On its target, a ferredoxin from Pseudomonadota, this nanobody covers a surface of strands, loops and helical segments that mixes charged and hydrophobic side chains.

Target sequence: MFVILTSKPGQYRTQPNADIALCEAWDYHFCGRLLAHFAVGELLRETKVQVIEEGPGGTTNRVPSKFLERFDSLEQARQELQHLCQFGALDATLTAAPLPAPSAA

Starting nanobody: EVQLLESGGGEVQPGGSLRLSCAASGFTFSDYEMSWYRQAPGKQREWVSEINSGGRTLYAESVKGRFTISRDNAKNTLYLQMSSLRAEDTAVYYCAKEEWRGGMLQLPHWGQGTLVTVKP

Predicted starting complex, target first:
């Protein structure tokens, strides 16, 4: 099972943990700004991911992995992300990004 | 059915002000991040500003300090107060409902737009 961890720069970030083996990451630019970062990983066991609100007074939510959209394969997860770029009238690009550094291992 | 209806566009002189409104229906407005985008004729659509469900705001650098996004959750209405308007602000302005569910970003729902013209 594969999951997609979404972060929106300036609003929130979704922090990976040891229960999710990260495979690839992508930056998504939409209409002239970096709208989202996607980390795709294999769910090794059910877990809770931290969704951290950025800025002063921001909160941390622990989201059970059962509420994450999940995919049978890395290719299916990647295809879902690629659909975000198939709107020809809008400026939407998906660019490979480095995997997040292991800072909370 | 999600509906977003922009209003408040018009002609204004440089340095002038306008307030745009977006009436929202078909969803629980207070649960969603809302945004403004704009598109000048023959140009690509560009992001202007966003406000999340908790009221936290972000702005494109080109409008920071001149535009103010706000929301009234009791009236299901999004606002954009535009001040110190310039010719380059001429565009159709679009209200957008942003959605994040299940860790997956979805493309925005758009309104039909309202035209802002800043006369040179």
């Amino acid at each position: 099972m594969f999951v997609i961890l979404t972060s929106k720069p300036g609003q929130y970030r979704t922090q990976p943990n040891a229960d999710i083996a990260l495979c690839e990451a992508w930056d998504y630019h939409f209409c002239g700004r970096l709208l989202a970062h996607f980390a795709v990983g294999e769910l090794l066991r059910e877990t809770k991911v931290q969704v951290i609100e950025e800025g002063p007074g921001g909160t941390t939510n622990r989201v059970p992995s059962k509420f994450l959209e999940r995919f049978d394969s890395l290719e299916q997860a990647r295809q879902e992300l690629q659909h975000l770029c198939q709107f020809g009238a809008l400026d939407a690009t998906l660019t490979a990004a480095p995997l997040p550094a292991p800072s909370a291992a | 059915e999600v509906q977003l209806l922009e209003s408040g566009g018009g002609e204004v002189q440089p340095g002038g002000s306008l307030r745009l409104s977006c009436a929202a229906s078909g969803f629980t407005f207070s649960d969603y991040e809302m945004s403004w985008y704009r598109q000048a004729p023959g140009k690509q659509r560009e992001w202007v500003s966003e406000i999340n469900s908790g009221g936290r705001t972000l702005y494109a650098e080109s409008v920071k300090g001149r535009f103010t996004i706000s929301r009234d959750n009791a009236k299901n209405t999004l606002y954009l107060q535009m001040s110190s308007l310039r010719a380059e602000d001429t565009a159709v302005y679009y209200c957008a409902k942003e959605e994040w569910r299940g860790g997956m970003l979805q493309l925005p729902h758009w309104g039909q737009g309202t035209l802002v013209t800043v006369k040179p």

Every structure here is modelled, and every binding verdict is a prediction drawn from such a model, not a measurement. Numbering is sequential along each chain rather than by an antibody scheme. Mutations are made in the working design, the best nanobody so far, and judged against it; only improvements carry forward.

## Mutant 1

Problem: Is predicted binding worse or better with Asn52→Gln and Met104→Tyr?

Solution: Far worse. Asn52 hydrogen-bonds to target Gln11, and Met104 nestles against target Ile4, Glu80 and Leu81. Larger replacements may fit poorly, but the mutant cannot be reliably placed.

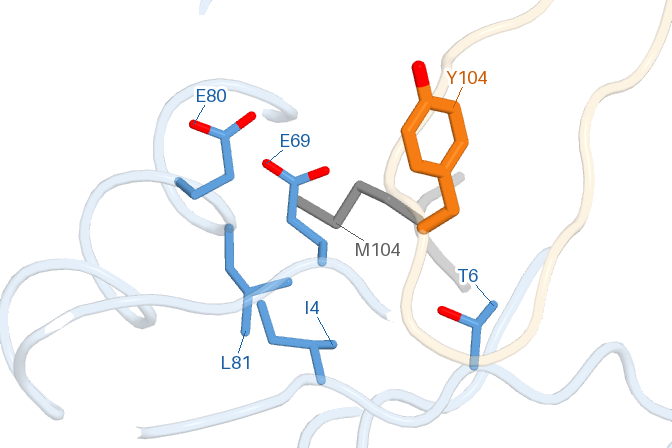
Met104→Tyr near target Ile4, Glu80 and Leu81, with the old side chain gray, the new orange and target residues blue. Only one of the repeated predictions is pictured each time, with dashes for its possible hydrogen bonds; the discussion ignores those that don't recur across predictions.

## Mutant 2

Problem: Estimate whether combining Asn52→Leu, Arg56→Tyr and Gly102→Arg improves, impairs or maintains binding.

Solution: Likely impairs. The original residues hydrogen-bond to target Gln11 and the backbone of target Gly10, Glu54 and Glu69. Leucine's side chain cannot hydrogen-bond, a possible cost, though the new arrangement is uncertain.

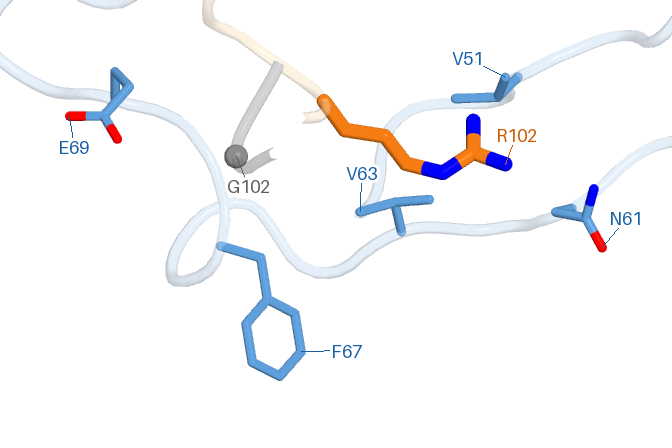
Gly102→Arg near target Val63, Phe67 and Glu69.

## Mutant 3

Problem: Tighter or looser predicted binding after Asn52→Met, Arg56→Tyr and Leu58→Thr?

Solution: Looser. These CDR2 residues surround target Gly10 and Gln11. Replacing all three plausibly disrupts that fit, but no dependable model shows how.

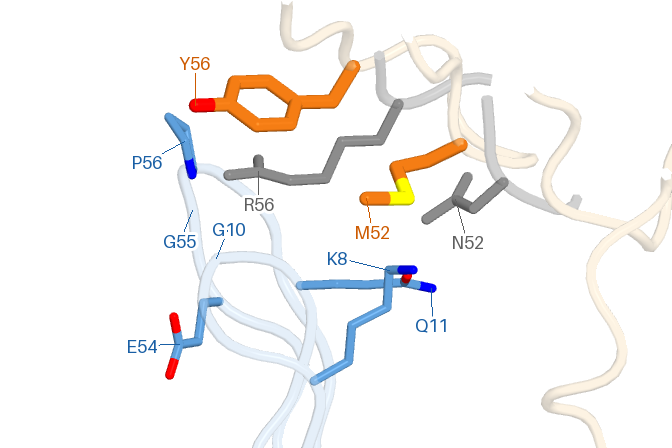
Arg56→Tyr and Asn52→Met near target Gly10, Gln11 and Glu54.

## Mutant 4

Problem: Met104→Asn with Leu105→Ile would impair recognition of the target. True?

Solution: True, by prediction. Met104 touches target Ile4 and Leu81, and Leu105 touches target Tyr28, Leu35 and Phe38. Polar asparagine and beta-branched isoleucine may suit this oily surface less well; their contacts are unresolved.

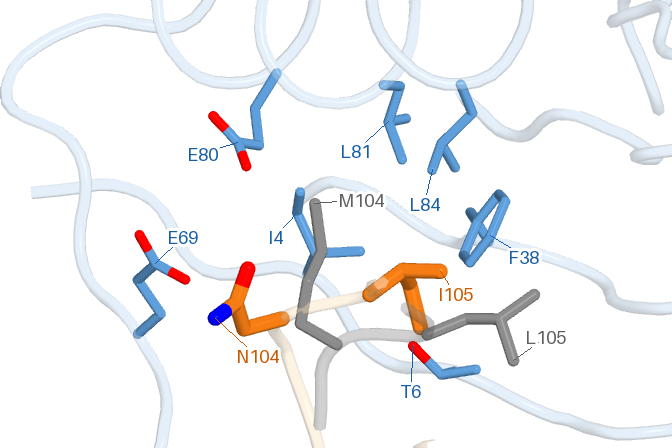
Leu105→Ile and Met104→Asn near target Ile4, Phe38 and Leu81.

## Mutant 5

Problem: Classify predicted binding after Glu50→Asp, Gly102→Ala and Gly103→Leu as increased, decreased or unchanged.

Solution: Decreased. Glu50 forms a salt bridge with target Arg33, and the glycine backbones hydrogen-bond to target Glu69 and Thr6. A shorter acid or stiffer loop could strain these links, although the mutant's placement is unclear.

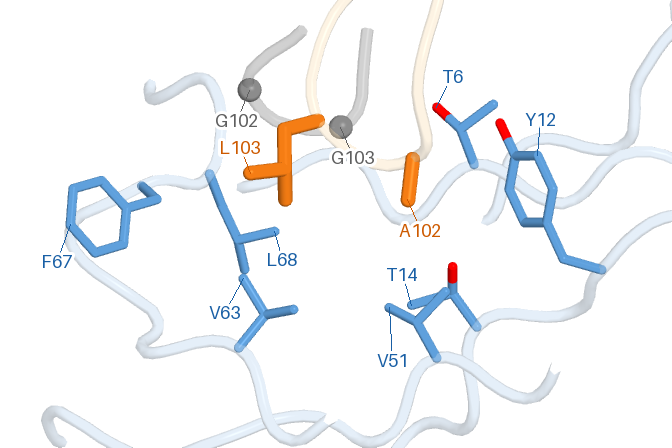
Gly103→Leu and Gly102→Ala near target Thr6, Tyr12 and Phe67.

## Mutant 6

Problem: Is predicted binding worse or better with Gly54→Lys and Gly102→Tyr?

Solution: Better, making this the working design. Where glycine has no steady partner, Lys54 forms a salt bridge with target Glu53 and a hydrogen bond to target Thr59. This probably drives the gain, since Tyr102 loses the backbone bond to target Glu69 and only grazes target Phe67 and Leu68.

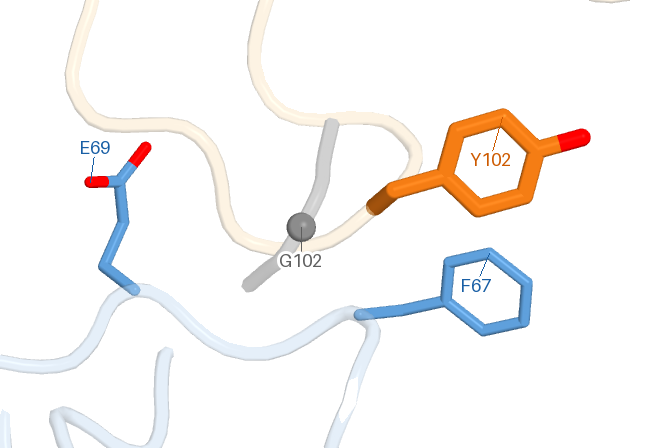
Gly102→Tyr near target Phe67 and Glu69.

## Mutant 7

Problem: Estimate whether combining Asn52→Ser, Tyr102→Leu and Gln106→Val improves, impairs or maintains binding.

Solution: Likely impairs, severely. The shorter Ser52 loses the hydrogen bond to target Gln11, a plausible cause, and binder Leu58 also slips off that glutamine. Leu102 gains packing against target Val63 and Phe67, while position 106 has no steady contact either way.

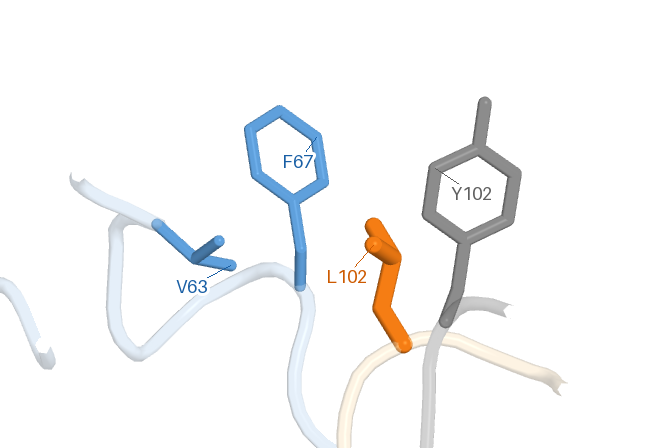
Tyr102→Leu near target Val63 and Phe67.

## Mutant 8

Problem: Tighter or looser predicted binding after Lys54→Gly, Leu105→Pro and Leu107→Phe?

Solution: Tighter, and all three carry forward. Pro105 keeps leucine's contacts with target Phe38 and Leu84 and adds target Tyr28 and Leu35. Phe107 stays on target Phe87, trading target Tyr28 and Phe30 for Leu90. Better hydrophobic packing may outweigh the lost salt bridge to target Glu53.

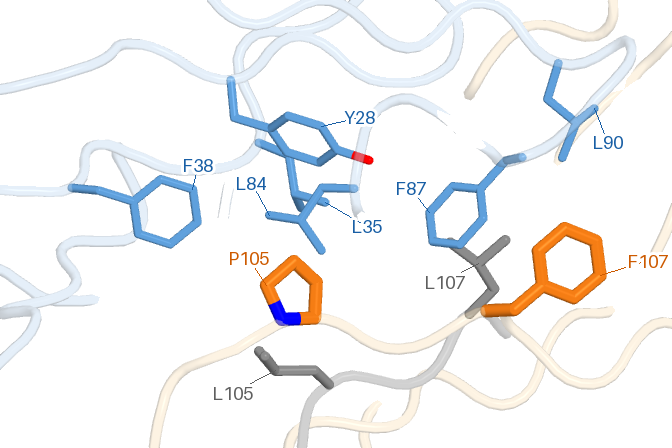
Leu105→Pro and Leu107→Phe near target Tyr28, Phe38 and Phe87, with the old binder overlaid on the new pose.

## Mutant 9

Problem: Tyr102→Leu with Met104→Leu would impair recognition. True?

Solution: Not true; predicted recognition stays about steady, and the working design stands. Leu102 still rests against target Glu69. Leu104 keeps target Ile4 and Phe38 while exchanging target Leu81 and Leu84 for Glu80, apparently a fair trade.

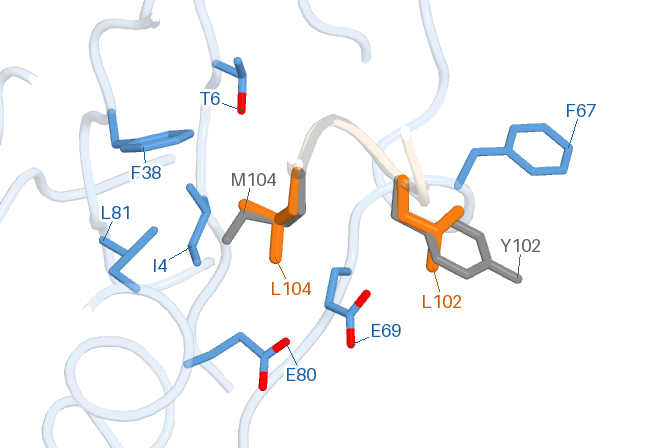
Met104→Leu and Tyr102→Leu near target Ile4, Phe38 and Glu69.

## Mutant 10

Problem: Classify predicted binding after Glu50→Tyr, Arg56→Tyr and Pro108→Ser as increased, decreased or unchanged.

Solution: Greatly decreased. Neutral Tyr50 still hydrogen-bonds to target Gln11 but forfeits salt bridges to target Lys8 and Arg33. Tyr56 loses hydrogen bonds to target Gly10 and Gln11, and Ser108 leaves target Phe30. Each loss could contribute.

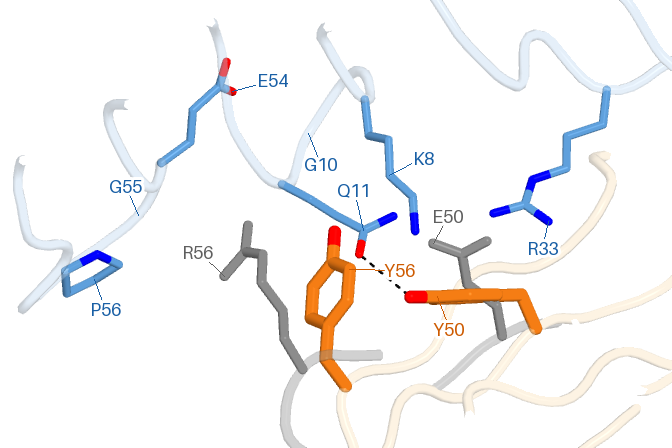
Glu50→Tyr and Arg56→Tyr near target Lys8, Gln11 and Arg33.

## Mutant 11

Problem: Is predicted binding worse or better with Tyr102→Thr and Gly103→Val?

Solution: Worse. Thr102 swaps packing against target Glu69 for a hydrogen bond, and Val103 keeps the backbone bond to target Thr6 while adding packing. These contacts do not explain the decline; perhaps the loop needs glycine's flexibility.

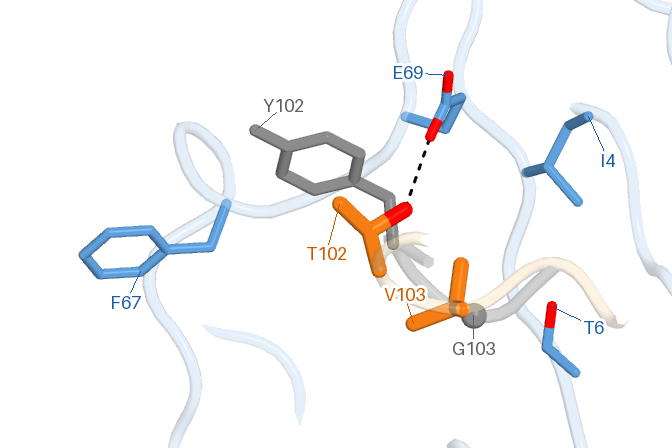
Gly103→Val and Tyr102→Thr near target Thr6 and Glu69.

## Mutant 12

Problem: Estimate whether combining Glu33→Trp, Glu50→Trp and Phe107→Tyr improves, impairs or maintains binding.

Solution: Likely impairs, severely. Both glutamates pair with target Lys8, and Glu50 also with target Arg33; bulky, neutral tryptophans cannot replace those charges. Tyrosine adds a hydroxyl where Phe107 meets target Phe87 and Leu90. The new geometry is too uncertain to assign blame.

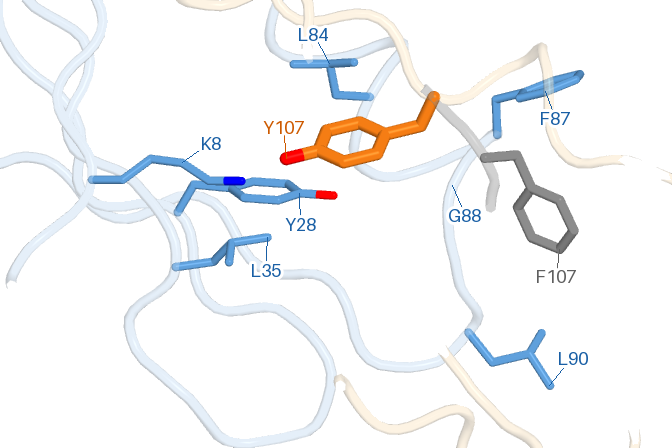
Phe107→Tyr near target Tyr28, Phe87 and Leu90.

## Mutant 13

Problem: Tighter or looser predicted binding after Asn52→Arg, Tyr102→Asn and Pro108→Lys?

Solution: Looser. Arg52 hydrogen-bonds to target Gly10 instead of Gln11, and binder Glu50 and Arg56 lose their hydrogen bonds to that segment. Lys108 leaves target Phe30. New links, including an Asn102 hydrogen bond to target Glu69, seem insufficient to compensate.

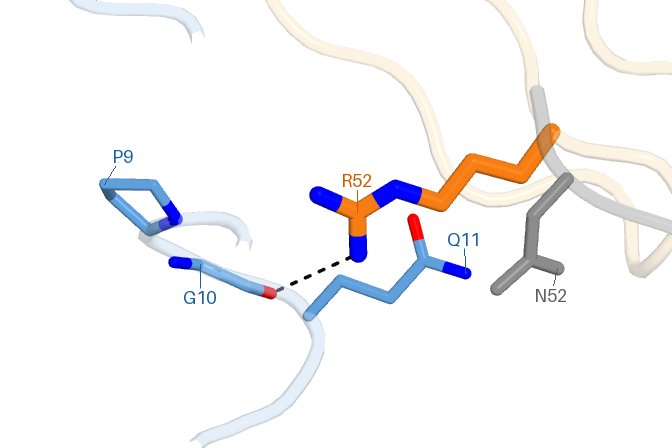
Asn52→Arg near target Pro9, Gly10 and Gln11.

## Mutant 14

Problem: Arg56→Tyr, Phe107→Gln and Pro108→Asn together would impair recognition. True?

Solution: True; predicted recognition falls sharply. Arg56 hydrogen-bonds to target Gly10 and Gln11, while Phe107 and Pro108 cover target Phe87, Leu90 and Phe30. Polar amides probably suit that hydrophobic patch poorly, though no trustworthy structure emerges.

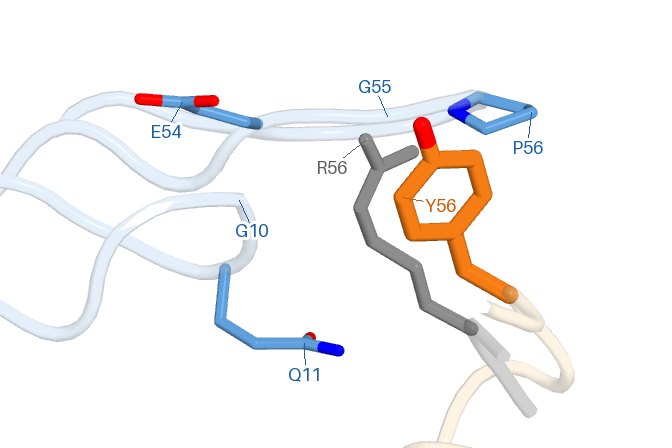
Arg56→Tyr near target Gly10, Gln11 and Glu54.

## Mutant 15

Problem: Classify predicted binding after Glu33→Thr, Gly54→Lys and Phe107→Leu as increased, decreased or unchanged.

Solution: Increased, and all three enter the working design. Lys54 restores the salt bridge to target Glu53, a likely benefit. Thr33 gives up the bridge to target Lys8, but binder Glu98 forms one instead. Leu107 keeps target Phe87 and releases target Leu90.

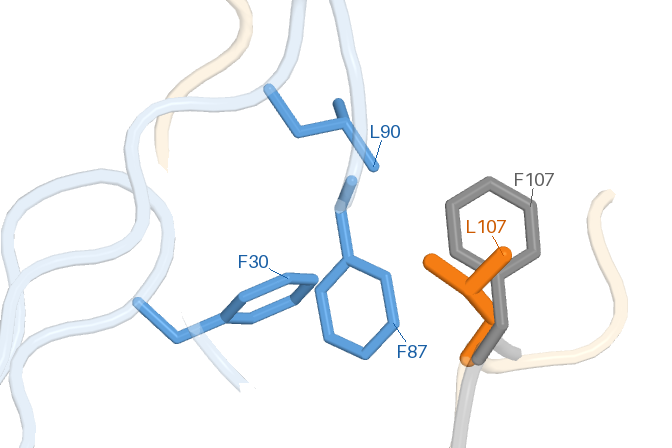
Phe107→Leu near target Phe30, Phe87 and Leu90.

## Mutant 16

Problem: Is predicted binding worse or better with Arg56→Lys, Leu58→Pro and Pro105→Met?

Solution: Far worse. Arg56 and Leu58 hold target Gly10 and Gln11, and Pro105 fits the patch around target Phe38. Lysine offers fewer hydrogen bonds, proline may distort CDR2, and methionine may loosen CDR3, all conjecture without a reliable model.

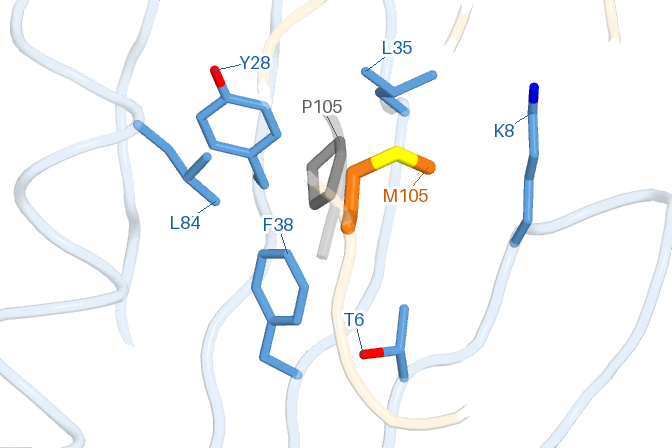
Pro105→Met near target Tyr28, Leu35 and Phe38.

## Mutant 17

Problem: Estimate whether combining Lys54→Tyr, Met104→Leu and Leu107→Phe improves, impairs or maintains binding.

Solution: Likely impairs. Tyr54 merely brushes target Glu53, and binder Arg56 loses its backbone bond to target Gln11. Leu104 shifts from target Leu81 and Leu84 toward Ile4, Phe38 and Glu69, while Phe107 adds target Phe30 and Leu90. The lost salt bridge may outweigh the added packing.

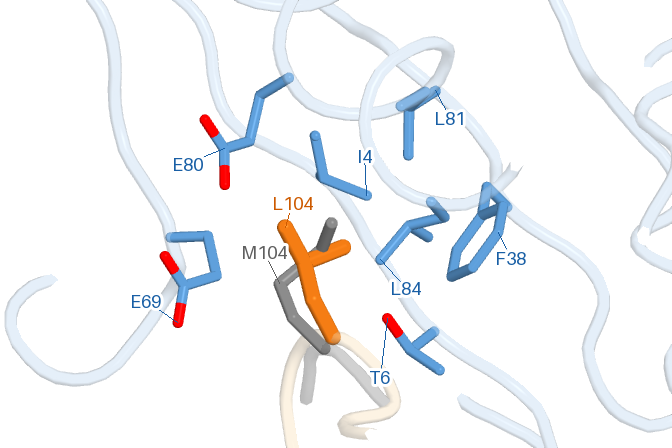
Met104→Leu near target Ile4, Phe38 and Glu80.

## What the target favors

Mutant 15 is the best design, with far better predicted binding than the start. Its net mutations are Glu33→Thr, Gly54→Lys, Gly102→Tyr and Leu105→Pro.

Final nanobody: EVQLLESGGGEVQPGGSLRLSCAASGFTFSDYTMSWYRQAPGKQREWVSEINSKGRTLYAESVKGRFTISRDNAKNTLYLQMSSLRAEDTAVYYCAKEEWRYGMPQLPHWGQGTLVTVKP

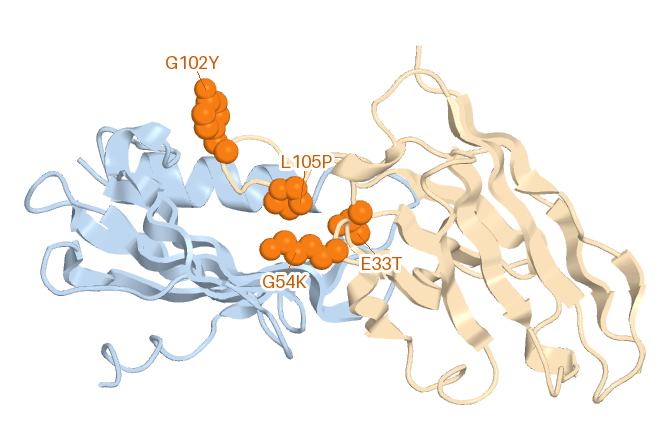
The final complex, with the target pale blue, the binder pale orange and side chains that differ from the start as orange spheres.

Because mutations always come in groups, individual preferences are inferences. On the polar side, the predictions favor complementary charges: binder Glu50 against target Lys8 and Arg33, and binder Lys54 against target Glu53. They also favor hydrogen-bonding Asn52 and Arg56, with nonpolar Leu58, around target Gly10 and Gln11.

On the hydrophobic side, they favor methionine or perhaps leucine at binder position 104, compact Pro105 against target Tyr28, Leu35, Phe38 and Leu84, leucine or phenylalanine at 107 against target Phe87, and Pro108 against target Phe30. The binder's framework aromatics Tyr37, Trp47 and Trp110 add packing but go untested.

The predictions discourage resizing or neutralizing binder Glu50, replacing Asn52, Arg56 or Leu58, adding bulk at Gly103, and putting polar side chains at binder positions 104, 107 or 108.